# Side-chain swaps in a nanobody against a WYL domain-containing protein

The target is a WYL domain-containing protein from Pseudomonadota.

Target sequence: MGQDHLRLAIRLERRLYLHYRDAGGRVSQRVVWPFALVYFEQARVLMAWCEQRGDFRNFRADRIAQAELQEDRYPRRRRALLQALRRTRDDAGHSLLPETDSIDR

Starting nanobody, numbered sequentially along its chain: QVQLQESGGGLVQAGGSLRLSCAASGHTSSIYRVGWFRQAPGKEREFVGAIIWAGGITSYADSVKDRFTISRDNAKNTVYLEMNNLKPEDTAVYYCAARTKRGGDQHLPDGYDYWGQGTQVTVSS

Structure prediction before any mutation:
């Protein structure tokens, strides 16, 4: 499994090639810039910038069929990605950070 | 209700540089992403690069990375495309485009809501 690759890619700020299975079972591929792995509603969620979408996305770790660590570092620091995420709002004006039931999550 | 106006196009020799500007007006606070596209004669409009308006994260097509830089002047609501080491294959009409919602594929013209008129860039060998 590629879970060690998730943490390593975050720590090393490297690009990650994901094979992701959506809710309908369809597998697709993308390159992402992973910057956090969080627990949300009892699932592990990878927070990343998606090169194809040009947007932040959250990927359920249990839906990642394969994760391939790339040699290239992504061109932004993790903190810069977090800061950009905090500045960015959805269409309703809400934060893009995963909503939690408590501050300690 | 976003208007975009490109400027800075022209004729340049191979190896040269140009800086294109994309001035945004109207409801610019609604802009999520600005993209640059180009269209050569007989070809489809192709993605060059993009910048997230608020966060400033940039993306580039492989064919132009390391040669092109996108930046934003916060005070002027203007996005720049700085093109260096230009090649004849960079010859095209360059368009800036804006998306005011999240989502969409940044590489596809359908992912953008507002378009400028385009500016011609011609690179001679």
């Amino acid at each position: 499994m590629g879970q060690d690759h998730l943490r390593l890619a975050i720590r090393l700020e490297r690009r990650l090639y994901l094979h992701y299975r959506d809710a309908g079972g369809r597998v697709s591929q993308r390159v992402v810039w992973p910057f956090a792995l969080v627990y949300f509603e009892q699932a592990r969620v990878l927070m990343a910038w998606c090169e194809q979408r040009g947007d932040f996305r959250n990927f359920r770790a249990d839906r990642i069929a394969q994760a391939e660590l790339q040699e290239d570092r992504y061109p932004r620091r993790r903190r810069a990605l977090l800061q950009a995420l905090r500045r960015t709002r959805d269409d309703a004006g809400h934060s893009l950070l995963p909503e939690t039931d408590s501050i300690d999550r | 209700q976003v208007q975009l106006q490109e400027s800075g196009g022209g004729l340049v020799q191979a190896g040269g540089s140009l800086r294109l500007s994309c001035a945004a007006s109207g409801h610019t606070s609604s802009i999520y992403r600005v993209g640059w596209f180009r269209q050569a004669p007989g070809k489809e409009r192709e993605f060059v690069g993009a910048i997230i308006w608020a966060g400033g994260i940039t993306s580039y097509a492989d064919s132009v990375k390391d040669r092109f830089t996108i930046s934003r002047d916060n005070a002027k609501n203007t996005v720049y495309l700085e093109m260096n080491n230009l090649k004849p294959e960079d010859t095209a009409v360059y368009y800036c485009a804006a998306r005011t919602k999240r989502g969409g594929d940044q590489h596809l013209p359908d992912g953008y809501d507002y378009w400028g008129q385009g500016t011609q860039v011609t690179v001679s060998s």

All structures and outcomes here are computed predictions, and binding has not been measured.

## Mutant 1: I57W

Binder I57, in CDR2, lies against target W33, W49, R76, L81 and A84. Swapping it for tryptophan gives a large predicted loss relative to the starting design, which remains the incumbent, or best design so far. The mutant has no reliable pose. This mostly hydrophobic patch between strands and helix probably has room for isoleucine but not for an indole ring at this position.

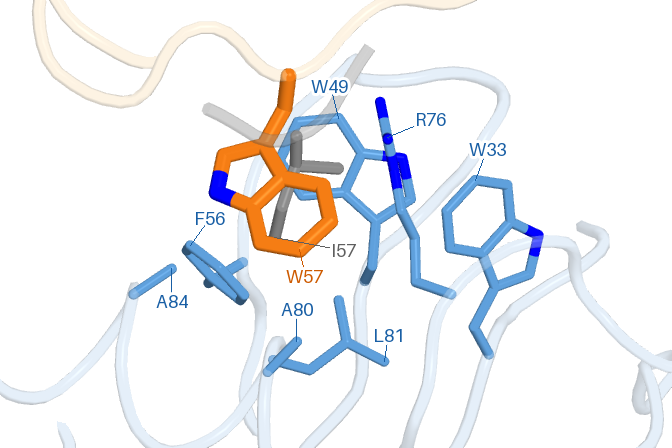
I57W near target W33, W49, R76 and L81, with the old side chain in gray, the new one in orange and target residues in blue. Throughout, dashed lines are the polar contacts of just the one model drawn; the description keeps to bonds found in a majority of the models.

## Mutant 2: G55F and D105R

Binder G55 in CDR2 grazes target A84 and R87, while D105 in CDR3 just reaches target Q52. With phenylalanine and arginine in their places, the nanobody is a much poorer predicted binder and cannot be placed with confidence. A ring may crowd the target helix, or the charge reversal may disturb CDR3.

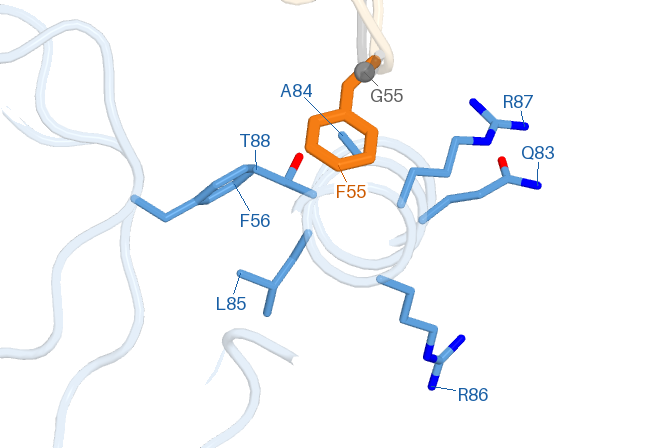
G55F laid onto the earlier design's pose, beside target A84, R87 and T88.

## Mutant 3: R102H and G103F

In CDR3, binder R102 forms a salt bridge with target D55, hydrogen-bonds to target D91 and the F56 backbone, and rests on target L96. Its neighbor G103 brushes target D55. The two swaps are predicted to impair binding severely. No dependable pose emerges. Histidine lacks arginine's reach and steady charge, and phenylalanine restricts a flexible loop position, so either could be responsible.

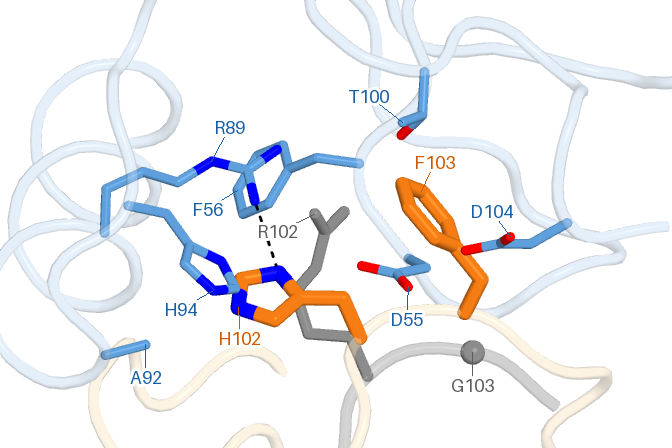
R102H and G103F with target D55, F56, R89 and H94.

## Mutant 4: Y32A and A54L

Binder Y32, in CDR1, hydrogen-bonds to target D55 and lies against both it and target T88. Binder A54, in CDR2, sits at the edge of target R87. Trimming the first and enlarging the second is expected to reduce affinity sharply. The placement becomes uncertain, perhaps because the tyrosine's contacts go unreplaced or because leucine crowds the helix.

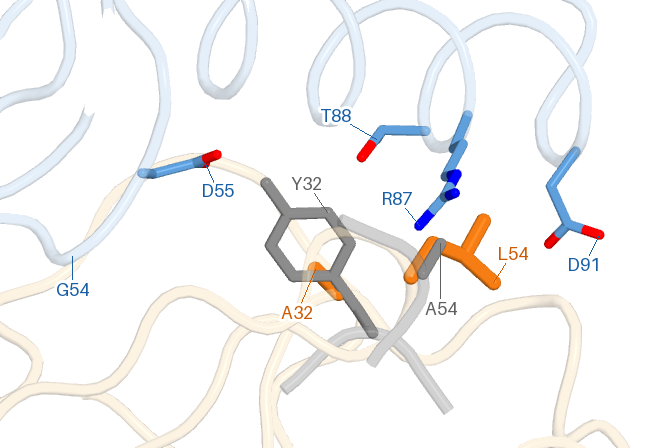
Y32A and A54L near target D55, R87 and T88.

## Mutant 5: I52L

Binder I52 in CDR2 rests on W49, in a target strand. Its isomer leucine leaves predicted binding about the same, and the incumbent stays. L52 touches target F56 as well as W49, but binder Q106 loses its backbone hydrogen bond with target Q52 and its packing against target R53. These changes may roughly cancel.

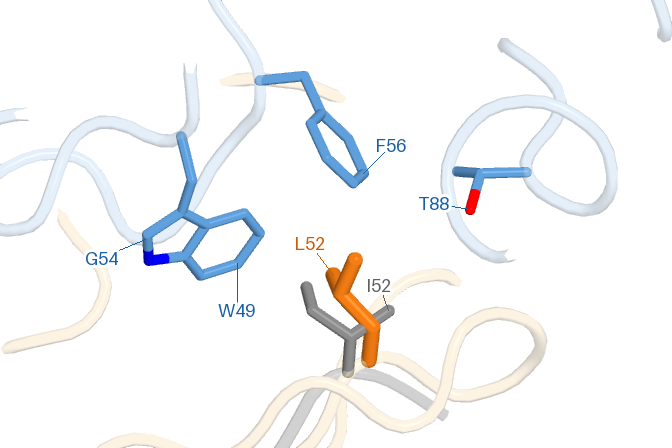
I52L beside target W49 and F56.

## Mutant 6: D105S and H107N

Both CDR3 positions meet Q52 in a target loop: D105 only lightly, H107 through packing and a hydrogen bond to its backbone. Serine and asparagine are predicted to destabilize the complex greatly, leaving no trustworthy pose. Losing the histidine's hold on the loop is a plausible cause, although neither swap is tested alone.

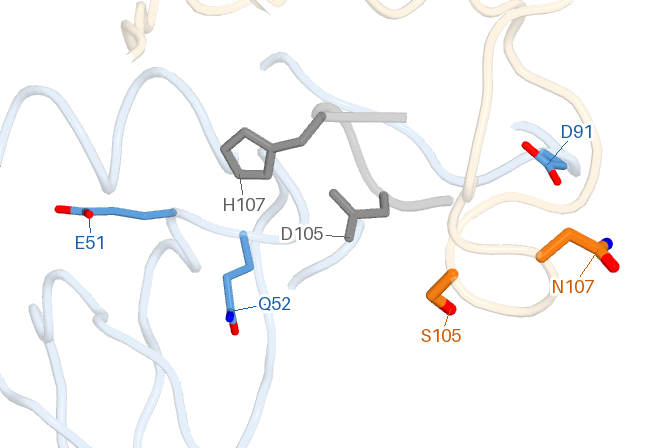
H107N and D105S laid onto the earlier design's pose, with target E51, Q52 and D91.

## Mutant 7: R33L and G56K

Binder R33 in CDR1 donates hydrogen bonds to the backbone of target R53 and G54. In CDR2, the backbone of G56 bonds to target R76. The result of this pair is a large predicted loss, with the binding geometry unresolved. Leucine's side chain cannot form hydrogen bonds, and lysine would bring a positive charge near target R76. Both may contribute.

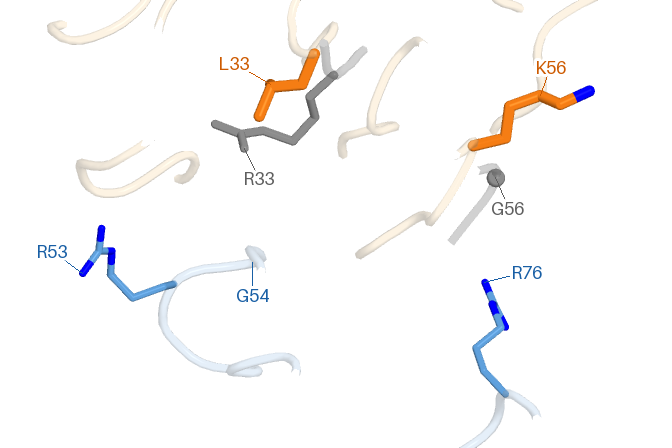
R33L and G56K with target R53, G54 and R76.

## Mutant 8: R102I and G103E

Binder R102, the salt-bridge partner of target D55, becomes isoleucine, and G103, which skims the same aspartate, becomes glutamate. Affinity is expected to fall steeply. There is no convincing pose to inspect, but removing a positive charge and adding a negative one beside target D55 could turn attraction into repulsion.

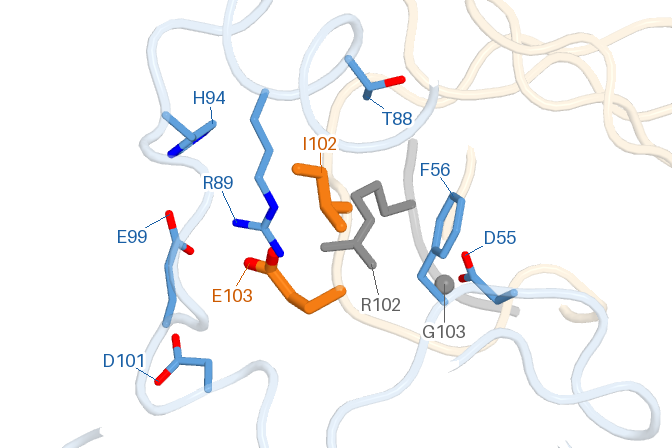
R102I and G103E near target D55, F56 and E99.

## Mutant 9: S59N and D105E

Binder S59 in CDR2 has only a glancing contact with target W49, as binder D105 does with target Q52. Both swaps are conservative. The mutant is a far poorer predicted binder, without a settled position on the target. Each side chain grows a little, but such faint contacts do not explain so large an effect.

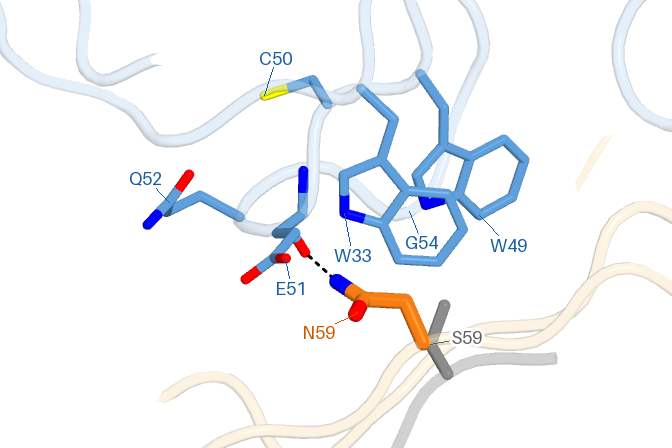
S59N with target W33, W49 and E51.

## Mutant 10: Y32L and R33H

In CDR1, Y32 contacts target D55 and T88, and R33 bonds to the backbone of target R53 and G54. Swapping them for leucine and histidine is predicted to improve binding, and this mutant becomes the incumbent.

L32 makes no persistent contact, but H33 packs against target D55 and hydrogen-bonds to it and to the target G54 backbone. Binder R99 now bonds to the target R53 backbone, while binder I52 and A54 reach target F56 and T88, respectively. In exchange, binder I57 leaves target L81, and binder R102 loses its bond to target F56 and its packing on target L96. The gain may come from this rearrangement around target D55, and it cannot be assigned to either swap.

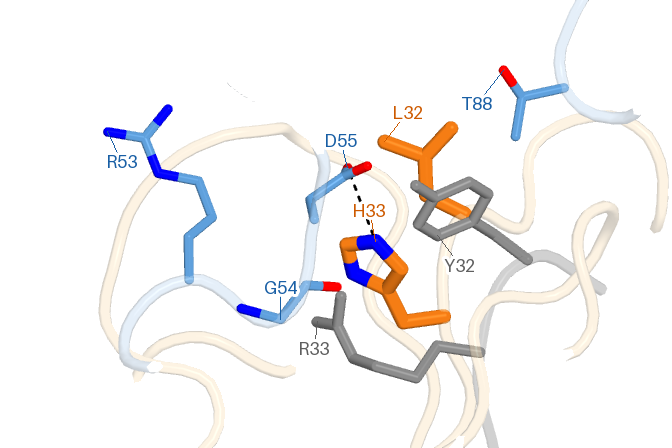
R33H and Y32L with target R53, G54, D55 and T88.

## Mutant 11: G55W and Q106W

The backbone of binder G55 now bonds to target R87. In CDR3, Q106 hydrogen-bonds to the backbone of target E51 and Q52 and lies along target R53 and G54. Placing tryptophan at both positions is predicted to destabilize the complex markedly.

W106 keeps the glutamine's contacts, and W55 settles among target W49, F56, R76, L81 and A84. However, binder H33 lets go of target D55, and binder I52 loses target F56. The added bulk seems to displace useful interactions, so more contact need not mean a better fit.

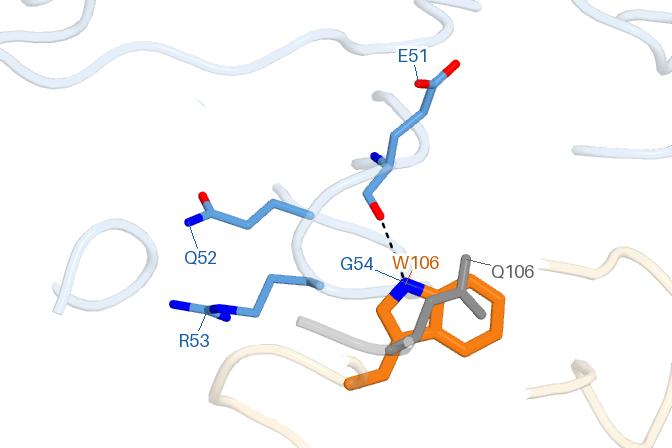
Q106W alongside target E51, Q52, R53 and G54.

## Mutant 12: G55L and G103D

Binder G55, with its backbone bond to target R87, becomes leucine, and binder G103, now just within reach of target R53, becomes aspartate. A large predicted loss follows, and the pose is uncertain. The loops may need glycine's small size or backbone freedom at one or both sites.

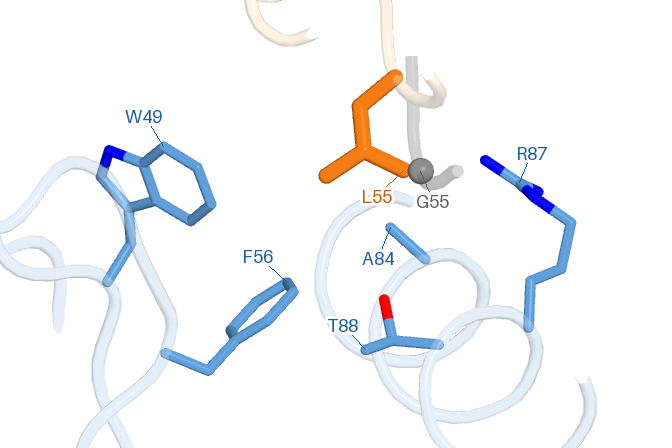
G55L among target W49, F56, A84 and R87.

## Mutant 13: L32R and I52F

Binder L32 has no stable partner, while binder I52 lies against target W49 and F56. Arginine and phenylalanine at these positions are expected to enhance affinity, and both pass into the new incumbent.

R32 forms a salt bridge with target D55, and F52 spans target W49, D55, F56 and T88. Nearby, binder I57 trades target F56 and A84 for target W33, and binder A54 loses target T88. Charge pairing and a broad ring against an aromatic surface both plausibly help, though their shares are unknown.

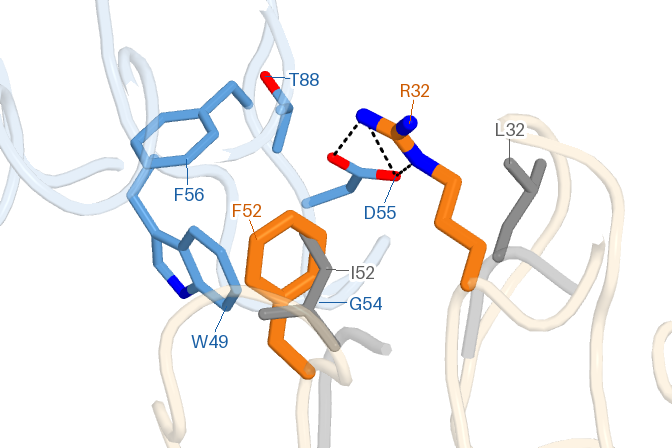
I52F and L32R with target W49, D55, F56 and T88.

## Mutant 14: R102S

In this incumbent, binder R102 only skims target R53, D55, F56 and S102. Shortening it to serine makes essentially no difference to predicted binding, and the swap is not kept. The serine stays loosely near target R53 and D55, and binder G56 gains a backbone bond to target R76. With binder R32 paired to target D55, the CDR3 arginine is probably dispensable.

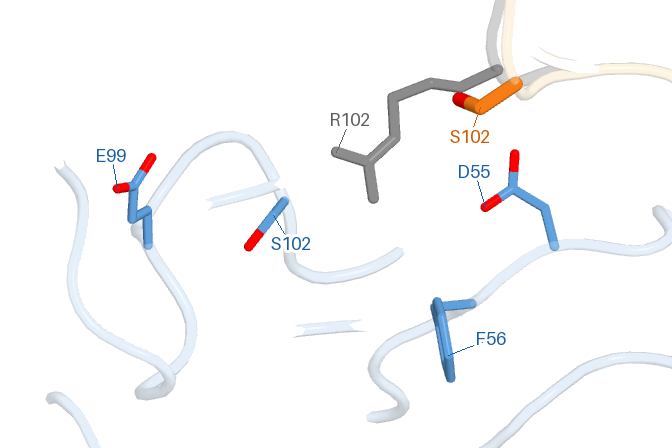
Binder swap R102S near target D55, F56, E99 and S102.

## Mutant 15: H33R

Binder H33 hydrogen-bonds to target D55 and the target G54 backbone, and also packs against that aspartate. Restoring the original arginine yields a better predicted binder, which takes over as incumbent.

R33 bonds to the backbone of target R53, replacing binder R99 in that role, and the histidine's contacts disappear. The contacts alone do not explain the gain. Perhaps histidine's bond to target D55 matters less once binder R32 is present, which would make the preferred residue at 33 depend on its neighbors.

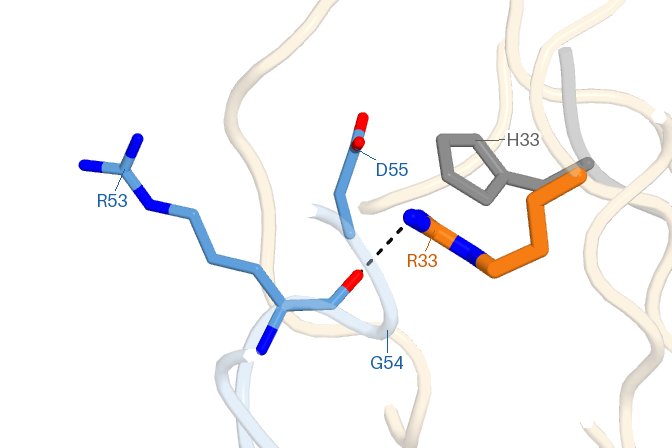
H33R beside target R53, G54 and D55.

## Mutant 16: F52Y and G104F

Binder F52 covers target W49, D55, F56 and T88, while G104 in CDR3 brushes target Q52 and R53. The pair of swaps is predicted to impair binding. Y52 adds hydrogen bonds to target D55 and T88, binder R33 gains one to the target G54 backbone, and F104 scarcely meets the target. The new bonds may not repay the cost of burying a hydroxyl, or phenylalanine may strain CDR3.

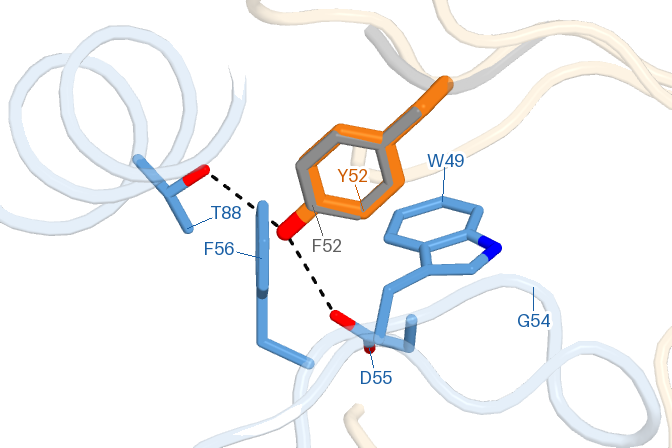
F52Y with target W49, D55, F56 and T88.

## Mutant 17: G103N and G104N

Both CDR3 glycines lightly touch target R53, and G104 also grazes target Q52. Two asparagines here are expected to reduce affinity substantially. N103 makes a backbone hydrogen bond to target R53 and N104 stays peripheral, while binder D105 comes away from target Q52. The glycines probably matter more for loop shape than for direct contact.

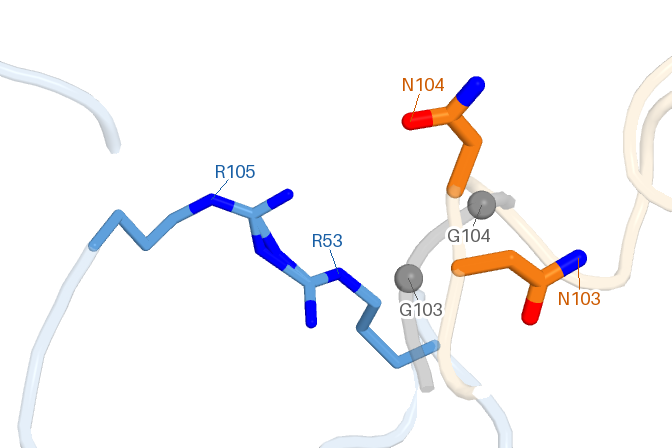
G104N and G103N with target R53 and R105.

## Mutant 18: G55E and G103L

Binder G55 lies at the fringe of target R76, A84 and R87, and binder G103 at that of target R53. Glutamate and leucine bring a large predicted loss, with no credible pose. Although glutamate might pair with the nearby arginines, limited room or reduced loop flexibility may outweigh any attraction.

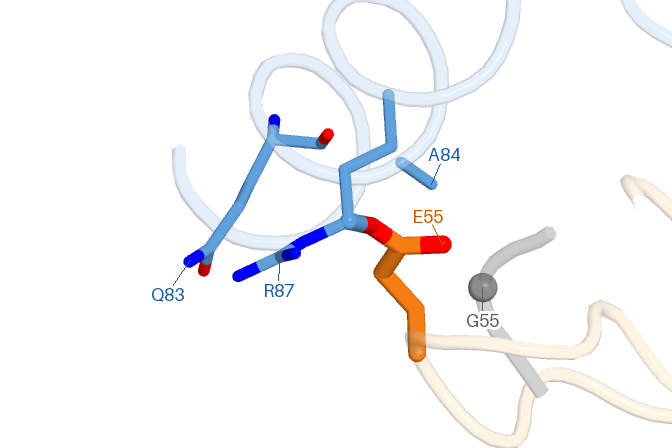
G55E near target Q83, A84 and R87.

## Mutant 19: R32Y and H107P

Binder R32 holds the salt bridge to target D55, and binder H107 rests on target Q52. With tyrosine and proline, the nanobody is a much poorer predicted binder whose placement is unreliable. Tyrosine gives up the charge pair, but it was compatible with the starting pose, so proline's constraint on CDR3 may be an important part of the cause.

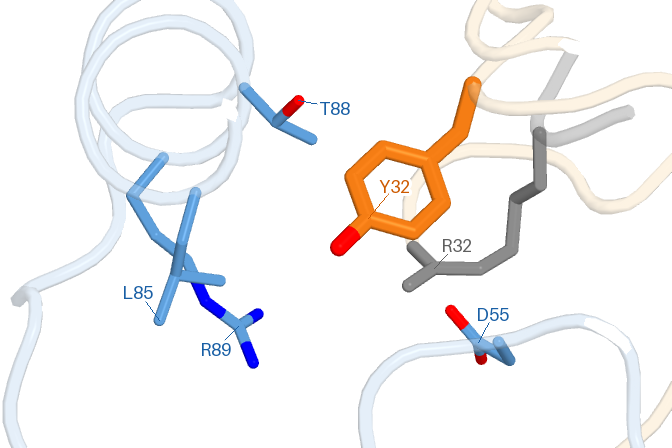
R32Y with target D55, L85, T88 and R89.

## The resulting design and what this target wants

The best design overall is mutant 15: QVQLQESGGGLVQAGGSLRLSCAASGHTSSIRRVGWFRQAPGKEREFVGAIFWAGGITSYADSVKDRFTISRDNAKNTVYLEMNNLKPEDTAVYYCAARTKRGGDQHLPDGYDYWGQGTQVTVSS

It is a far better predicted binder than the starting nanobody, and its interface is modelled with confidence. Because position 33 returns to arginine, the net changes are just Y32R and I52F.

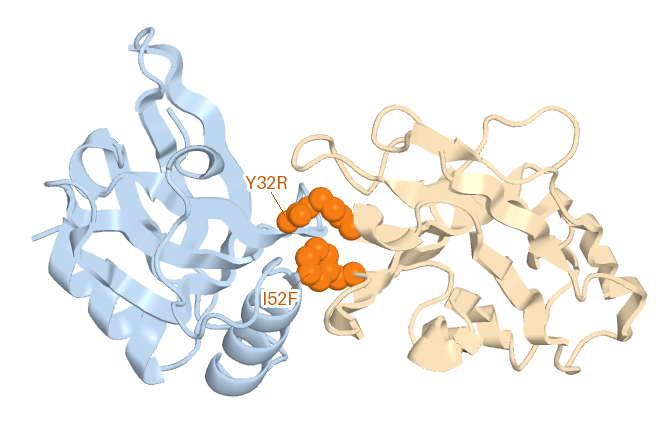
The whole final complex, with the target in pale blue, the binder in pale orange and the side chains that differ from the start as orange spheres.

The predictions favor a positive side chain at binder position 32, paired with target D55, together with phenylalanine at 52, spread across target W49, F56 and T88. In that setting, arginine is preferred to histidine at 33, where it bonds to the target R53 backbone. Beside them, binder position 57 suits a medium-sized hydrophobic residue against target W33 and W49, and the small binder A54 fits against target R87 and T88.

In CDR3, the favored design keeps D105, Q106 and H107 along the target stretch from E51 to G54, with Q106 supplying hydrogen bonds to the backbone. Binder R102 ends in a salt bridge with target E99, though serine does about as well in the preceding incumbent.

The predictions argue against tryptophan at binder position 57 and against replacing binder glycines 55, 56, 103 and 104. Every mutant that alters one of those glycines, or binder positions 105 to 107, is a predicted loss. Each carries two swaps, however, so the caution applies more firmly to the loops than to any single position.